# Mutating a nanobody against an Fe/B12 periplasmic-binding domain-containing protein

The target is an Fe/B12 periplasmic-binding domain-containing protein, or one domain of it: MAIYTPGPFRLVTVNNAPERAKYVIGRVIDGLKDRYEIEYVGNCDGPHEVETKVMSLQPDILCCASMWTAEESEGMIETARGIRPNIKTHAIPYGLQVAKGPEAIVEHLKDQIPRLLG

The starting binder is a nanobody (VHH): QVQLQESGGGLVQPGGSLRLSCAASGFDFQYYIMSWVRQAPGEGREWVSAITGITKIAYYADSVKGRFTIARDNVKNTLYLLMDSLKSDDTAVYYCARGPISADQINSFKIWGQGTQVTVSS

The predicted pose of the binder on its target:
Amino acid sequence: MAIYTPGPFRLVTVNNAPERAKYVIGRVIDGLKDRYEIEYVGNCDGPHEVETKVMSLQPDILCCASMWTAEESEGMIETARGIRPNIKTHAIPYGLQVAKGPEAIVEHLKDQIPRLLG
Amino acid sequence: QVQLQESGGGLVQPGGSLRLSCAASGFDFQYYIMSWVRQAPGEGREWVSAITGITKIAYYADSVKGRFTIARDNVKNTLYLLMDSLKSDDTAVYYCARGPISADQINSFKIWGQGTQVTVSS
């Protein structure tokens, strides 16, 4: 058990449903709170906001939601890394929420976020 | 398929000017950072300049600051580099690239044009 909780890690999502993003990320942050301090600092409604939000918010983590194809997520990740070379990035598999529901997204991120942060 | 094609290189005397163009296709140009990178004979690649897609914020290597201007036309999907006050050590192949705003990431560039030769010679 860690004596201190690493962080804060500043997280931004790319999700065309910002209220759903807020709910899901809130659940993930709560589920990881004894391991990591994560601060949800904003959302991009799509590729058109990634540049601006990454520049202004300077996040440590960019998470692309499951409504984006692999090609779309790769492009958004490229933009984010081009601005912040050490940004941690994750693309939720395309279609995961449709296939398995929002609880699957929460569990997926609870598994994947620690792998990004170490 | 993603393509970048440079043009506008040539032979110029010191103090002269050139304008490079890069036609982009196969991707949504306005959402991507675009860069110019150059490589002199026998040298490694040197990041020269970059411009953000939406905000059009320009960044320059110290070696070209004040002499070069990067610009983009998001309607025509074209990137430009206006080079003024050219010096002999600006001689290089100039590449249009899709990539980061910082020289520190030069090895992470994946998408490149074929290059256009700029030669500054007295």

The site is mostly helical, with target P47, H48, E51, T52 and M55 in one stretch and G75, E78, T79, G82 and I83 in another, followed by P85 in a loop. Residues are numbered sequentially along each chain, without an antibody scheme.

Every structure and binding outcome here comes from computation, and none has been measured. Each candidate carries mutations in the binder and is compared with the reference, the best design so far.

## Candidate 1: G53->Y/T55->H

In CDR2, G53 and T55 hydrogen-bond to target E51 through their backbones, and T55 also uses its side chain. Do these mutations weaken or strengthen binding?

Result: They greatly weaken predicted binding, and no reliable pose emerges. Histidine removes the threonine hydroxyl, and tyrosine may distort a turn that needs glycine, so either could loosen the hold on E51. The starting design remains the reference.

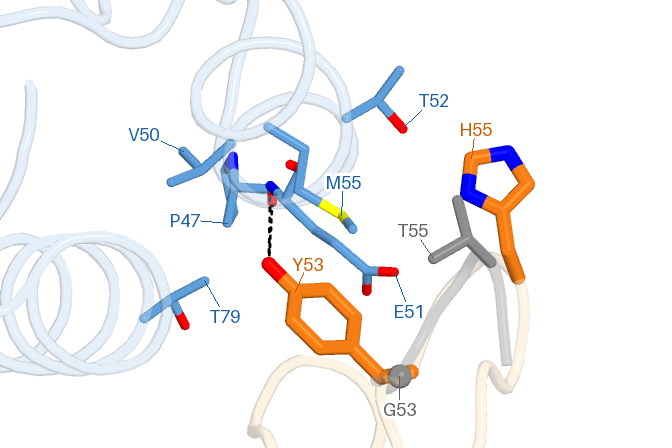
G53->Y/T55->H near target E51, T52 and M55, with old side chains gray, new ones orange and target residues blue. Dashes in these pictures mark polar contacts in a single prediction; the discussion ignores those that don't recur across predictions.

## Candidate 2: T52->R/I54->M

Binder T52 and I54, in CDR2, both rest against target E51 and hydrogen-bond to it, I54 through its backbone. Would this candidate bind any differently from the reference?

Result: Yes, far more weakly by prediction, so it is dropped. The binder cannot be placed with confidence. Arginine might seem a natural partner for glutamate, but it may be too long for this spot, and methionine could share the blame.

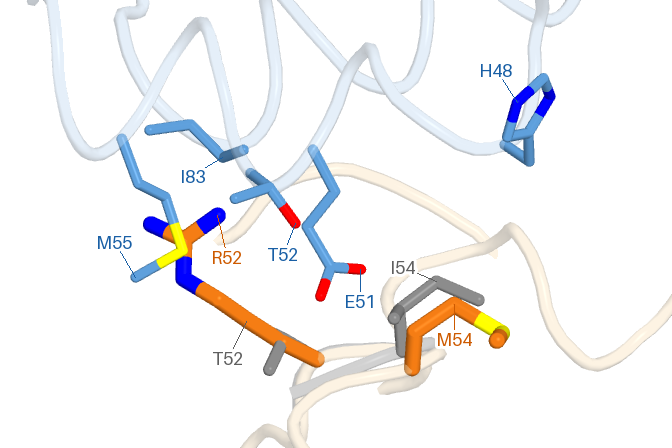
T52->R/I54->M laid onto the earlier design's pose, near target H48, E51 and M55.

## Candidate 3: I54->E/Q105->Y

I54 lies against target E51, while Q105 in CDR3 touches target P85. Is this pair worth making?

Result: Probably not; binding is predicted to fall sharply, and the reference stands. There is no dependable pose to inspect, but a new carboxylate beside E51 would plausibly repel it. The tyrosine's effect cannot be separated out.

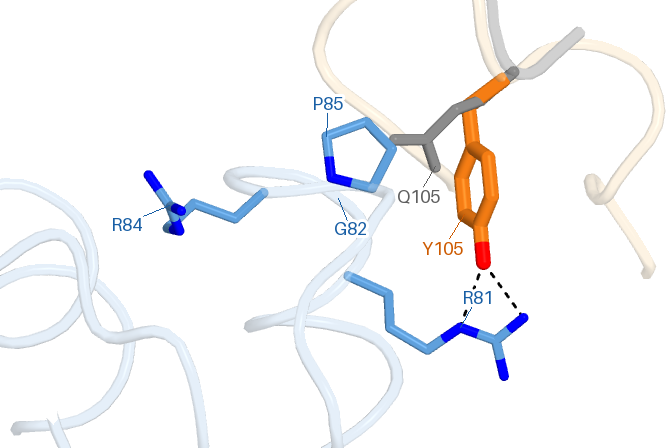
Q105->Y beside target R81, G82, R84 and P85.

## Candidate 4: G53->N/Y59->R/R98->Y

G53 makes a backbone hydrogen bond to target E51, Y59 in CDR2 grazes target M55, and R98 in CDR3 forms a salt bridge with target E78. Does replacing them weaken or strengthen binding?

Result: It weakens modelled binding severely, leaving no trustworthy pose, and the set is discarded. Tyrosine cannot supply the positive charge that pairs with E78. That is one likely cost, and losing the flexible glycine may be another.

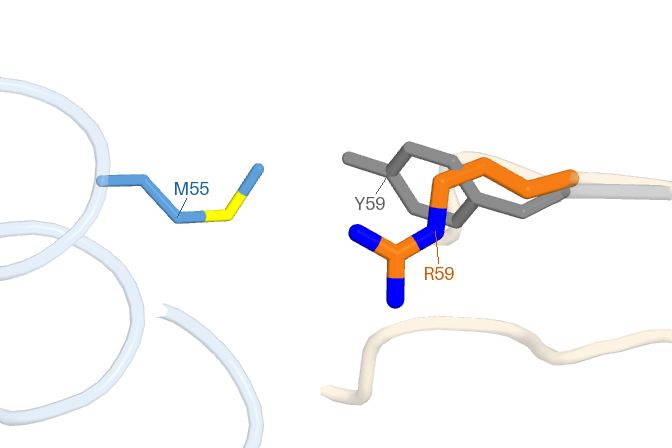
Y59->R laid onto the earlier design's pose, next to target M55.

## Candidate 5: D28->T/F109->I

Neither D28 in CDR1 nor F109 in CDR3 touches the target consistently. Would mutating them make any difference to binding?

Result: Yes, predicted binding is stronger, and this becomes the reference. The new residues make no lasting contact either, so the contacts do not explain the gain. An indirect effect on loop shape or charge is possible.

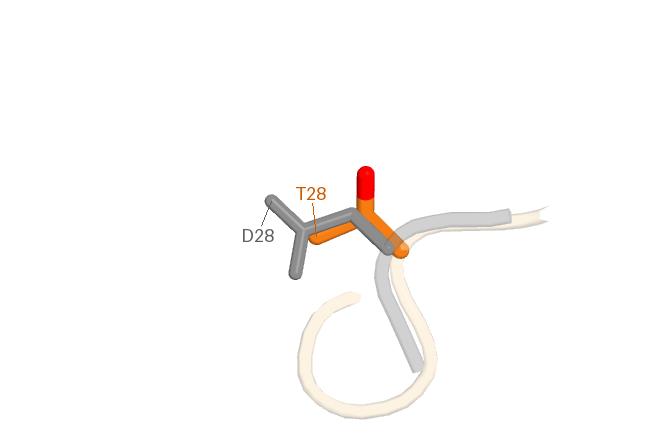
D28->T, with no target residue close enough to be drawn.

## Candidate 6: T52->Y/Y59->L

In this reference, binder T52 sits against target E51, and Y59 only brushes target M55. Are the mutations worthwhile?

Result: Probably not; binding is expected to fall, and neither is kept. Y52 reaches target E51, M55 and I83 and hydrogen-bonds to the backbone of target G82, while L59 has no stable contact. Binder I101 now leans on G82 but loses its backbone-to-backbone hydrogen bond there. The added contacts may be worth less than that bond.

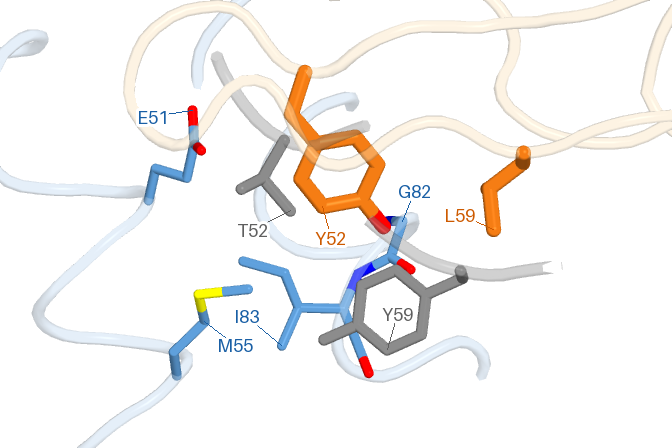
T52->Y/Y59->L with target E51, M55, G82 and I83.

## Candidate 7: I33->E/I57->Y

I33 in CDR1 covers target G82 and I83, and I57 in CDR2 meets target M55. Does this pair weaken or strengthen binding?

Result: It weakens computed binding greatly, with no convincing pose, so the reference holds. Burying a glutamate against a nonpolar patch is probably costly, though the bulkier tyrosine may also interfere.

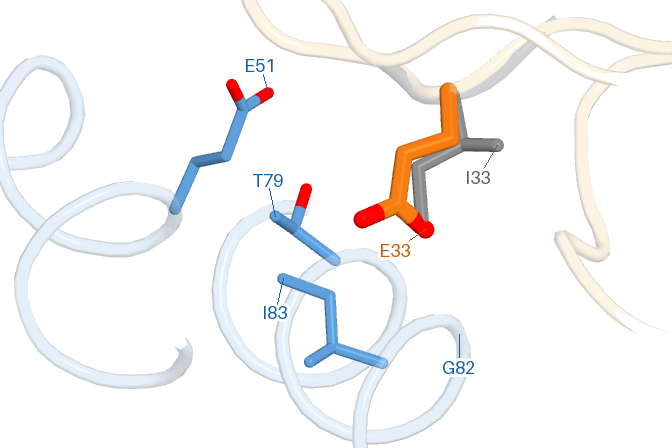
I33->E laid onto the earlier design's pose, near target E51, T79, G82 and I83.

## Candidate 8: Q105->N/S108->L

In CDR3, Q105 rests on target P85, and S108 has no regular partner on the target. Would this candidate bind differently from the reference?

Result: Yes, it is predicted to bind more strongly, and both mutations carry forward. N105 still touches P85, and L108 settles against target R81 and P85, although binder I57 loses its contact with target M55. The leucine's added nonpolar contact is a plausible source of the gain, but it is not tested alone.

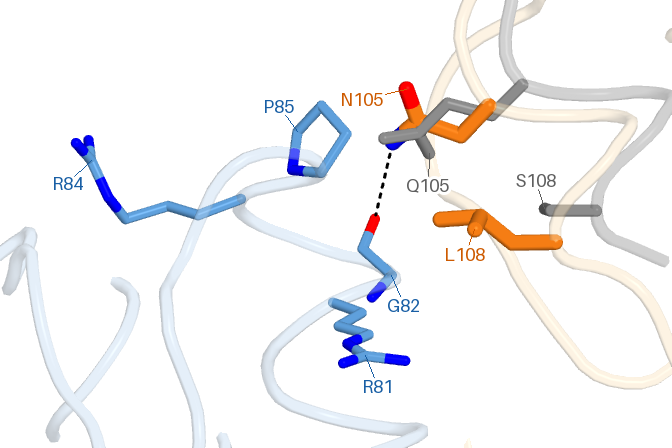
Q105->N/S108->L beside target R81, G82, R84 and P85.

## Candidate 9: T52->Y/T55->H/N105->I

Binder T52 touches target E51, T55 hydrogen-bonds to it through backbone and side chain, and N105 meets target P85. Is this combination worth making?

Result: Probably not; a steep fall in binding is predicted, the pose is uncertain, and the reference stays. Candidate 6 retains a pose with Y52, which suggests further damage from H55 or I105. Both candidates containing H55 lack a reliable pose, hinting that the threonine hydroxyl matters.

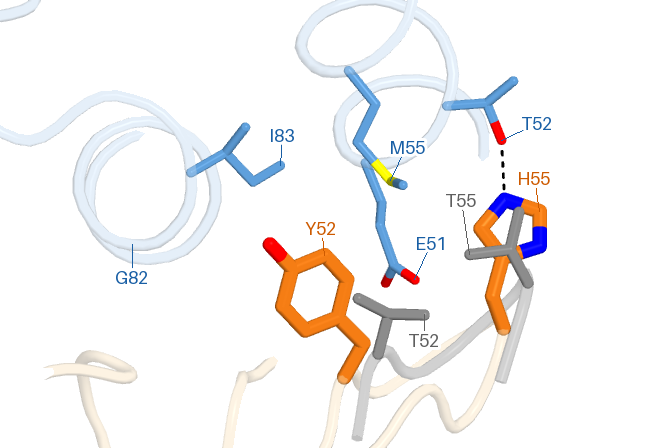
T52->Y/T55->H near target E51, M55, G82 and I83.

## Candidate 10: Y31->H/I101->L/L108->D

Y31 in CDR1 lies on target P47 and H48, with a backbone hydrogen bond to target T79. I101 in CDR3 bonds backbone to backbone with target G82 and touches I83, while L108 meets target R81 and P85. Do the mutations weaken or strengthen binding?

Result: They weaken predicted binding by a wide margin and are set aside. H31 and L101 keep their predecessors' contacts, but D108 no longer engages the target, and binder P100 loses its packing against G82. Lost nonpolar contact may contribute, as may a poorer fit at 31 or 101.

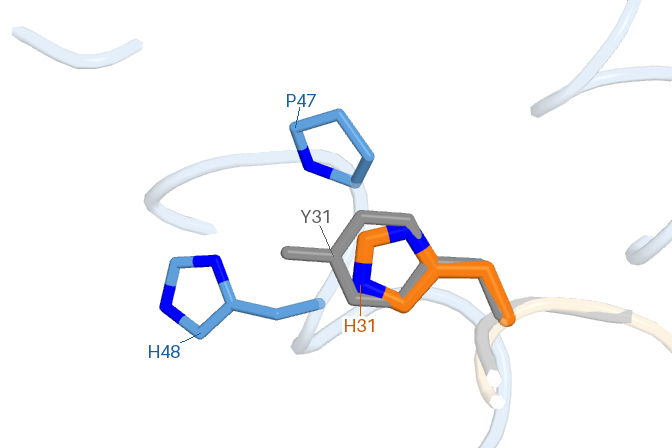
Y31->H against target P47 and H48.

## Candidate 11: I33->V/I54->Y

I33 spans target G82 and I83, and I54 flanks target E51, bonding to it through the backbone. Would this pair change binding?

Result: Yes, modelled binding is much weaker, and the reference is unchanged. V33 keeps G82 but loses I83. Y54 keeps the E51 contacts and extends to target P47 and H48, which binder Y31 gives up for target G75. Binder Y32 loses G75, and I57 regains target M55. The new tyrosine seems to displace CDR1, while valine may leave a gap.

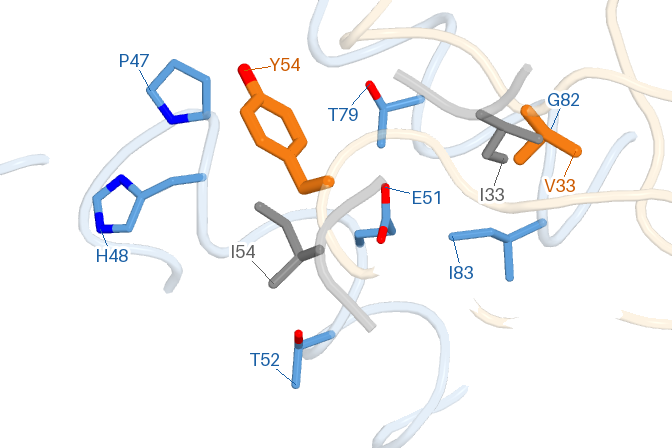
I33->V/I54->Y with target P47, H48, E51, G82 and I83.

## Candidate 12: I33->V/I106->D

I33 sits over target G82 and I83, whereas I106 in CDR3 has no persistent target contact. Is this pairing worth it?

Result: Probably not; binding is predicted to drop, so it is not adopted. V33 only skims I83, and D106 stays off the target. Valine thins the packing in both candidates that carry it, suggesting that isoleucine's extra carbon is useful, though an indirect cost from D106 remains possible.

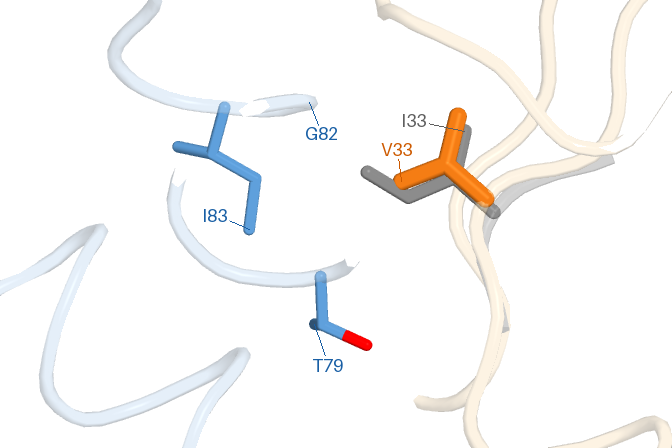
I33->V beside target T79, G82 and I83.

## Candidate 13: I54->R/N105->F

I54 contacts target E51, and N105 contacts target P85. Do arginine and phenylalanine here weaken or strengthen binding?

Result: They weaken computed binding drastically, no credible pose is found, and the reference stands. A charge opposite to that of E51 is evidently no guarantee of a gain. Arginine may disturb the loop's backbone hydrogen bonds, or phenylalanine may crowd P85.

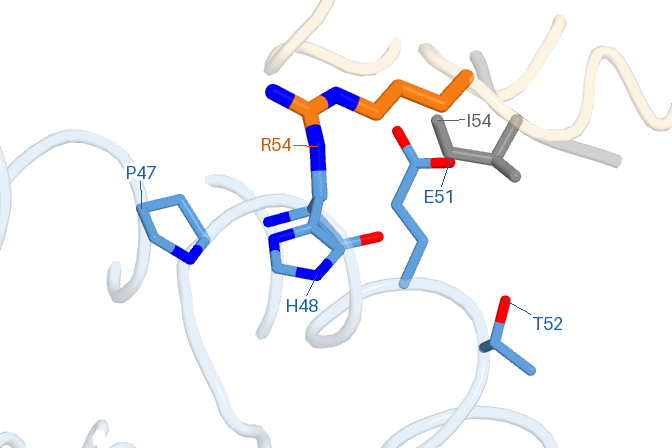
I54->R near target P47, H48, E51 and T52.

## Candidate 14: K56->G/S102->M/N107->E

K56 in CDR2 and S102 and N107 in CDR3 all lack sustained contact with the target. Would replacing them alter binding?

Result: Yes, stronger binding is predicted, and this candidate becomes the reference. M102 lies across target I83 and P85, while G56 and E107 make no regular contact. A flexible, nonpolar methionine suits that hydrophobic surface and may explain the gain, although the three mutations are only tested together.

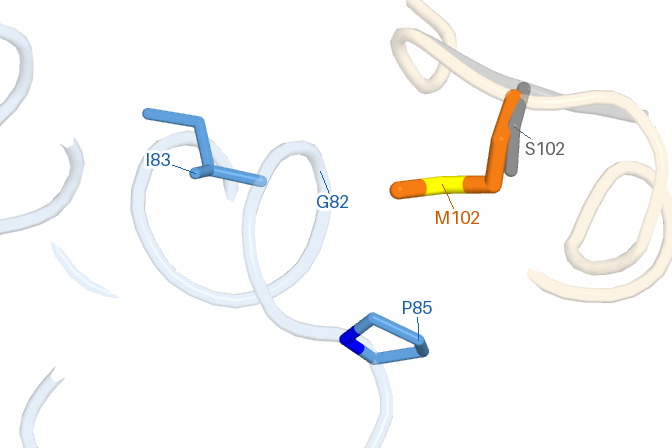
S102->M with target G82, I83 and P85.

## Candidate 15: Y31->R/Y59->F

Y31 covers target P47 and H48 and bonds through its backbone to target T79. Y59 is only just in reach of target M55. Are these mutations worth making?

Result: Probably not; binding is expected to fall a long way, and neither is retained. R31 keeps P47 and T79 but loses H48. F59 still grazes M55, and binder I57 regains contact there. Since little changes at 59, the loss of the aromatic ring against H48 is the likelier cause.

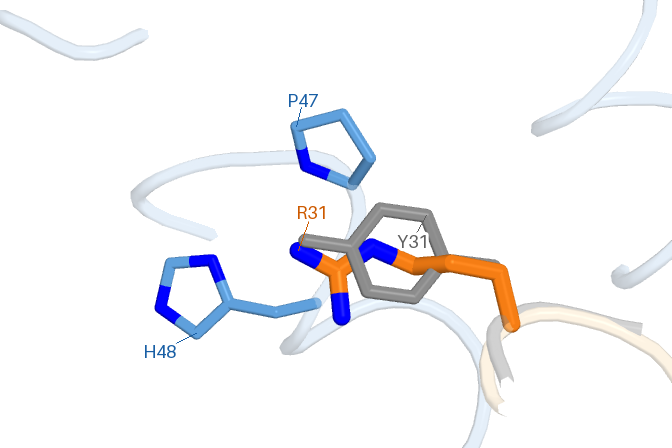
Y31->R next to target P47 and H48.

## Candidate 16: P100->A/I101->L

In CDR3, P100 presses on target G82, while I101 bonds to the G82 backbone and touches target I83. Does this pair weaken or strengthen binding?

Result: It greatly weakens predicted binding, so the reference holds. A100 hardly reaches G82, while L101 keeps the isoleucine's contacts. Binder M102 loses target P85. Binder T52 gains target M55, and L108 recovers contacts with target R81 and P85 that this reference lacks. Proline may both fill space and brace the loop, but L101 also appears in candidate 10 and may carry its own cost.

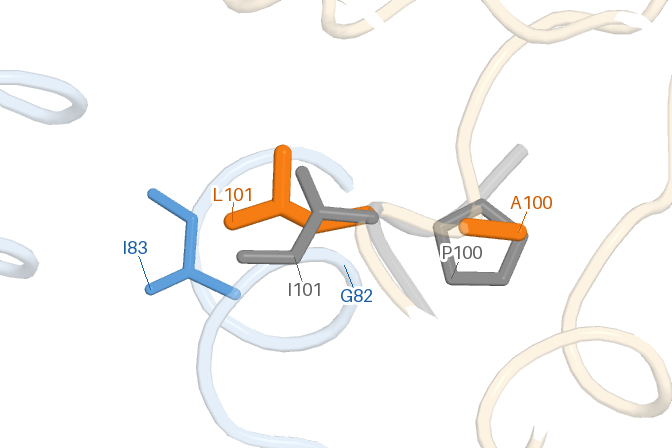
P100->A/I101->L against target G82 and I83.

## Candidate 17: I54->E/N105->Q

I54 rests against target E51 and bonds to it through the backbone, and N105 touches target P85. Would this candidate bind any differently from the reference?

Result: Yes, predicted binding is far weaker, with no reliable pose, and the pair is rejected. Glutamine at 105 is compatible with the starting pose, so suspicion falls on E54. As in candidate 3, repulsion from E51 is a reasonable inference.

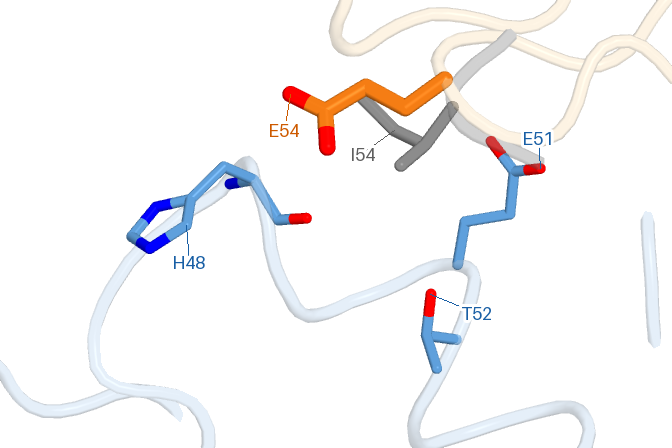
I54->E near target H48, E51 and T52.

## The final design and what the target wants

The best design is candidate 14, which carries D28->T/K56->G/S102->M/Q105->N/N107->E/S108->L/F109->I. Its interface is modelled with confidence, and it is predicted to bind far better than the start.

Its sequence is: QVQLQESGGGLVQPGGSLRLSCAASGFTFQYYIMSWVRQAPGEGREWVSAITGITGIAYYADSVKGRFTIARDNVKNTLYLLMDSLKSDDTAVYYCARGPIMADNIELIKIWGQGTQVTVSS

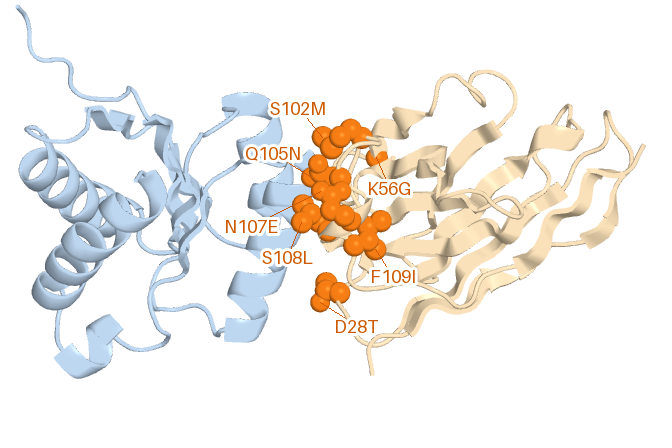
The whole final complex, with the target pale blue, the binder pale orange and side chains that differ from the start as orange spheres.

The predictions favor a CDR2 that holds target E51 with backbone hydrogen bonds from G53, I54 and T55, helped by the T55 hydroxyl and a compact threonine at binder position 52. In CDR1, they favor aromatic Y31 over target P47 and H48, and the full length of I33 over target G82 and I83. Binder Y32, never mutated, lies against target G75 and E78, and R98 supplies the positive charge for E78.

In CDR3, the predictions favor keeping P100 against target G82 and I101 bonded to its backbone. Room for improvement appears around target I83 and P85, where better designs carry nonpolar M102 and L108 and a small N105, although the L108 contact does not persist in the final model.

The changes to avoid, by prediction, are bulky or charged replacements at binder positions 52 to 55, a shorter or acidic side chain at 33, and new contacts that displace existing ones. Because every candidate combines mutations, these preferences for single positions remain inferences.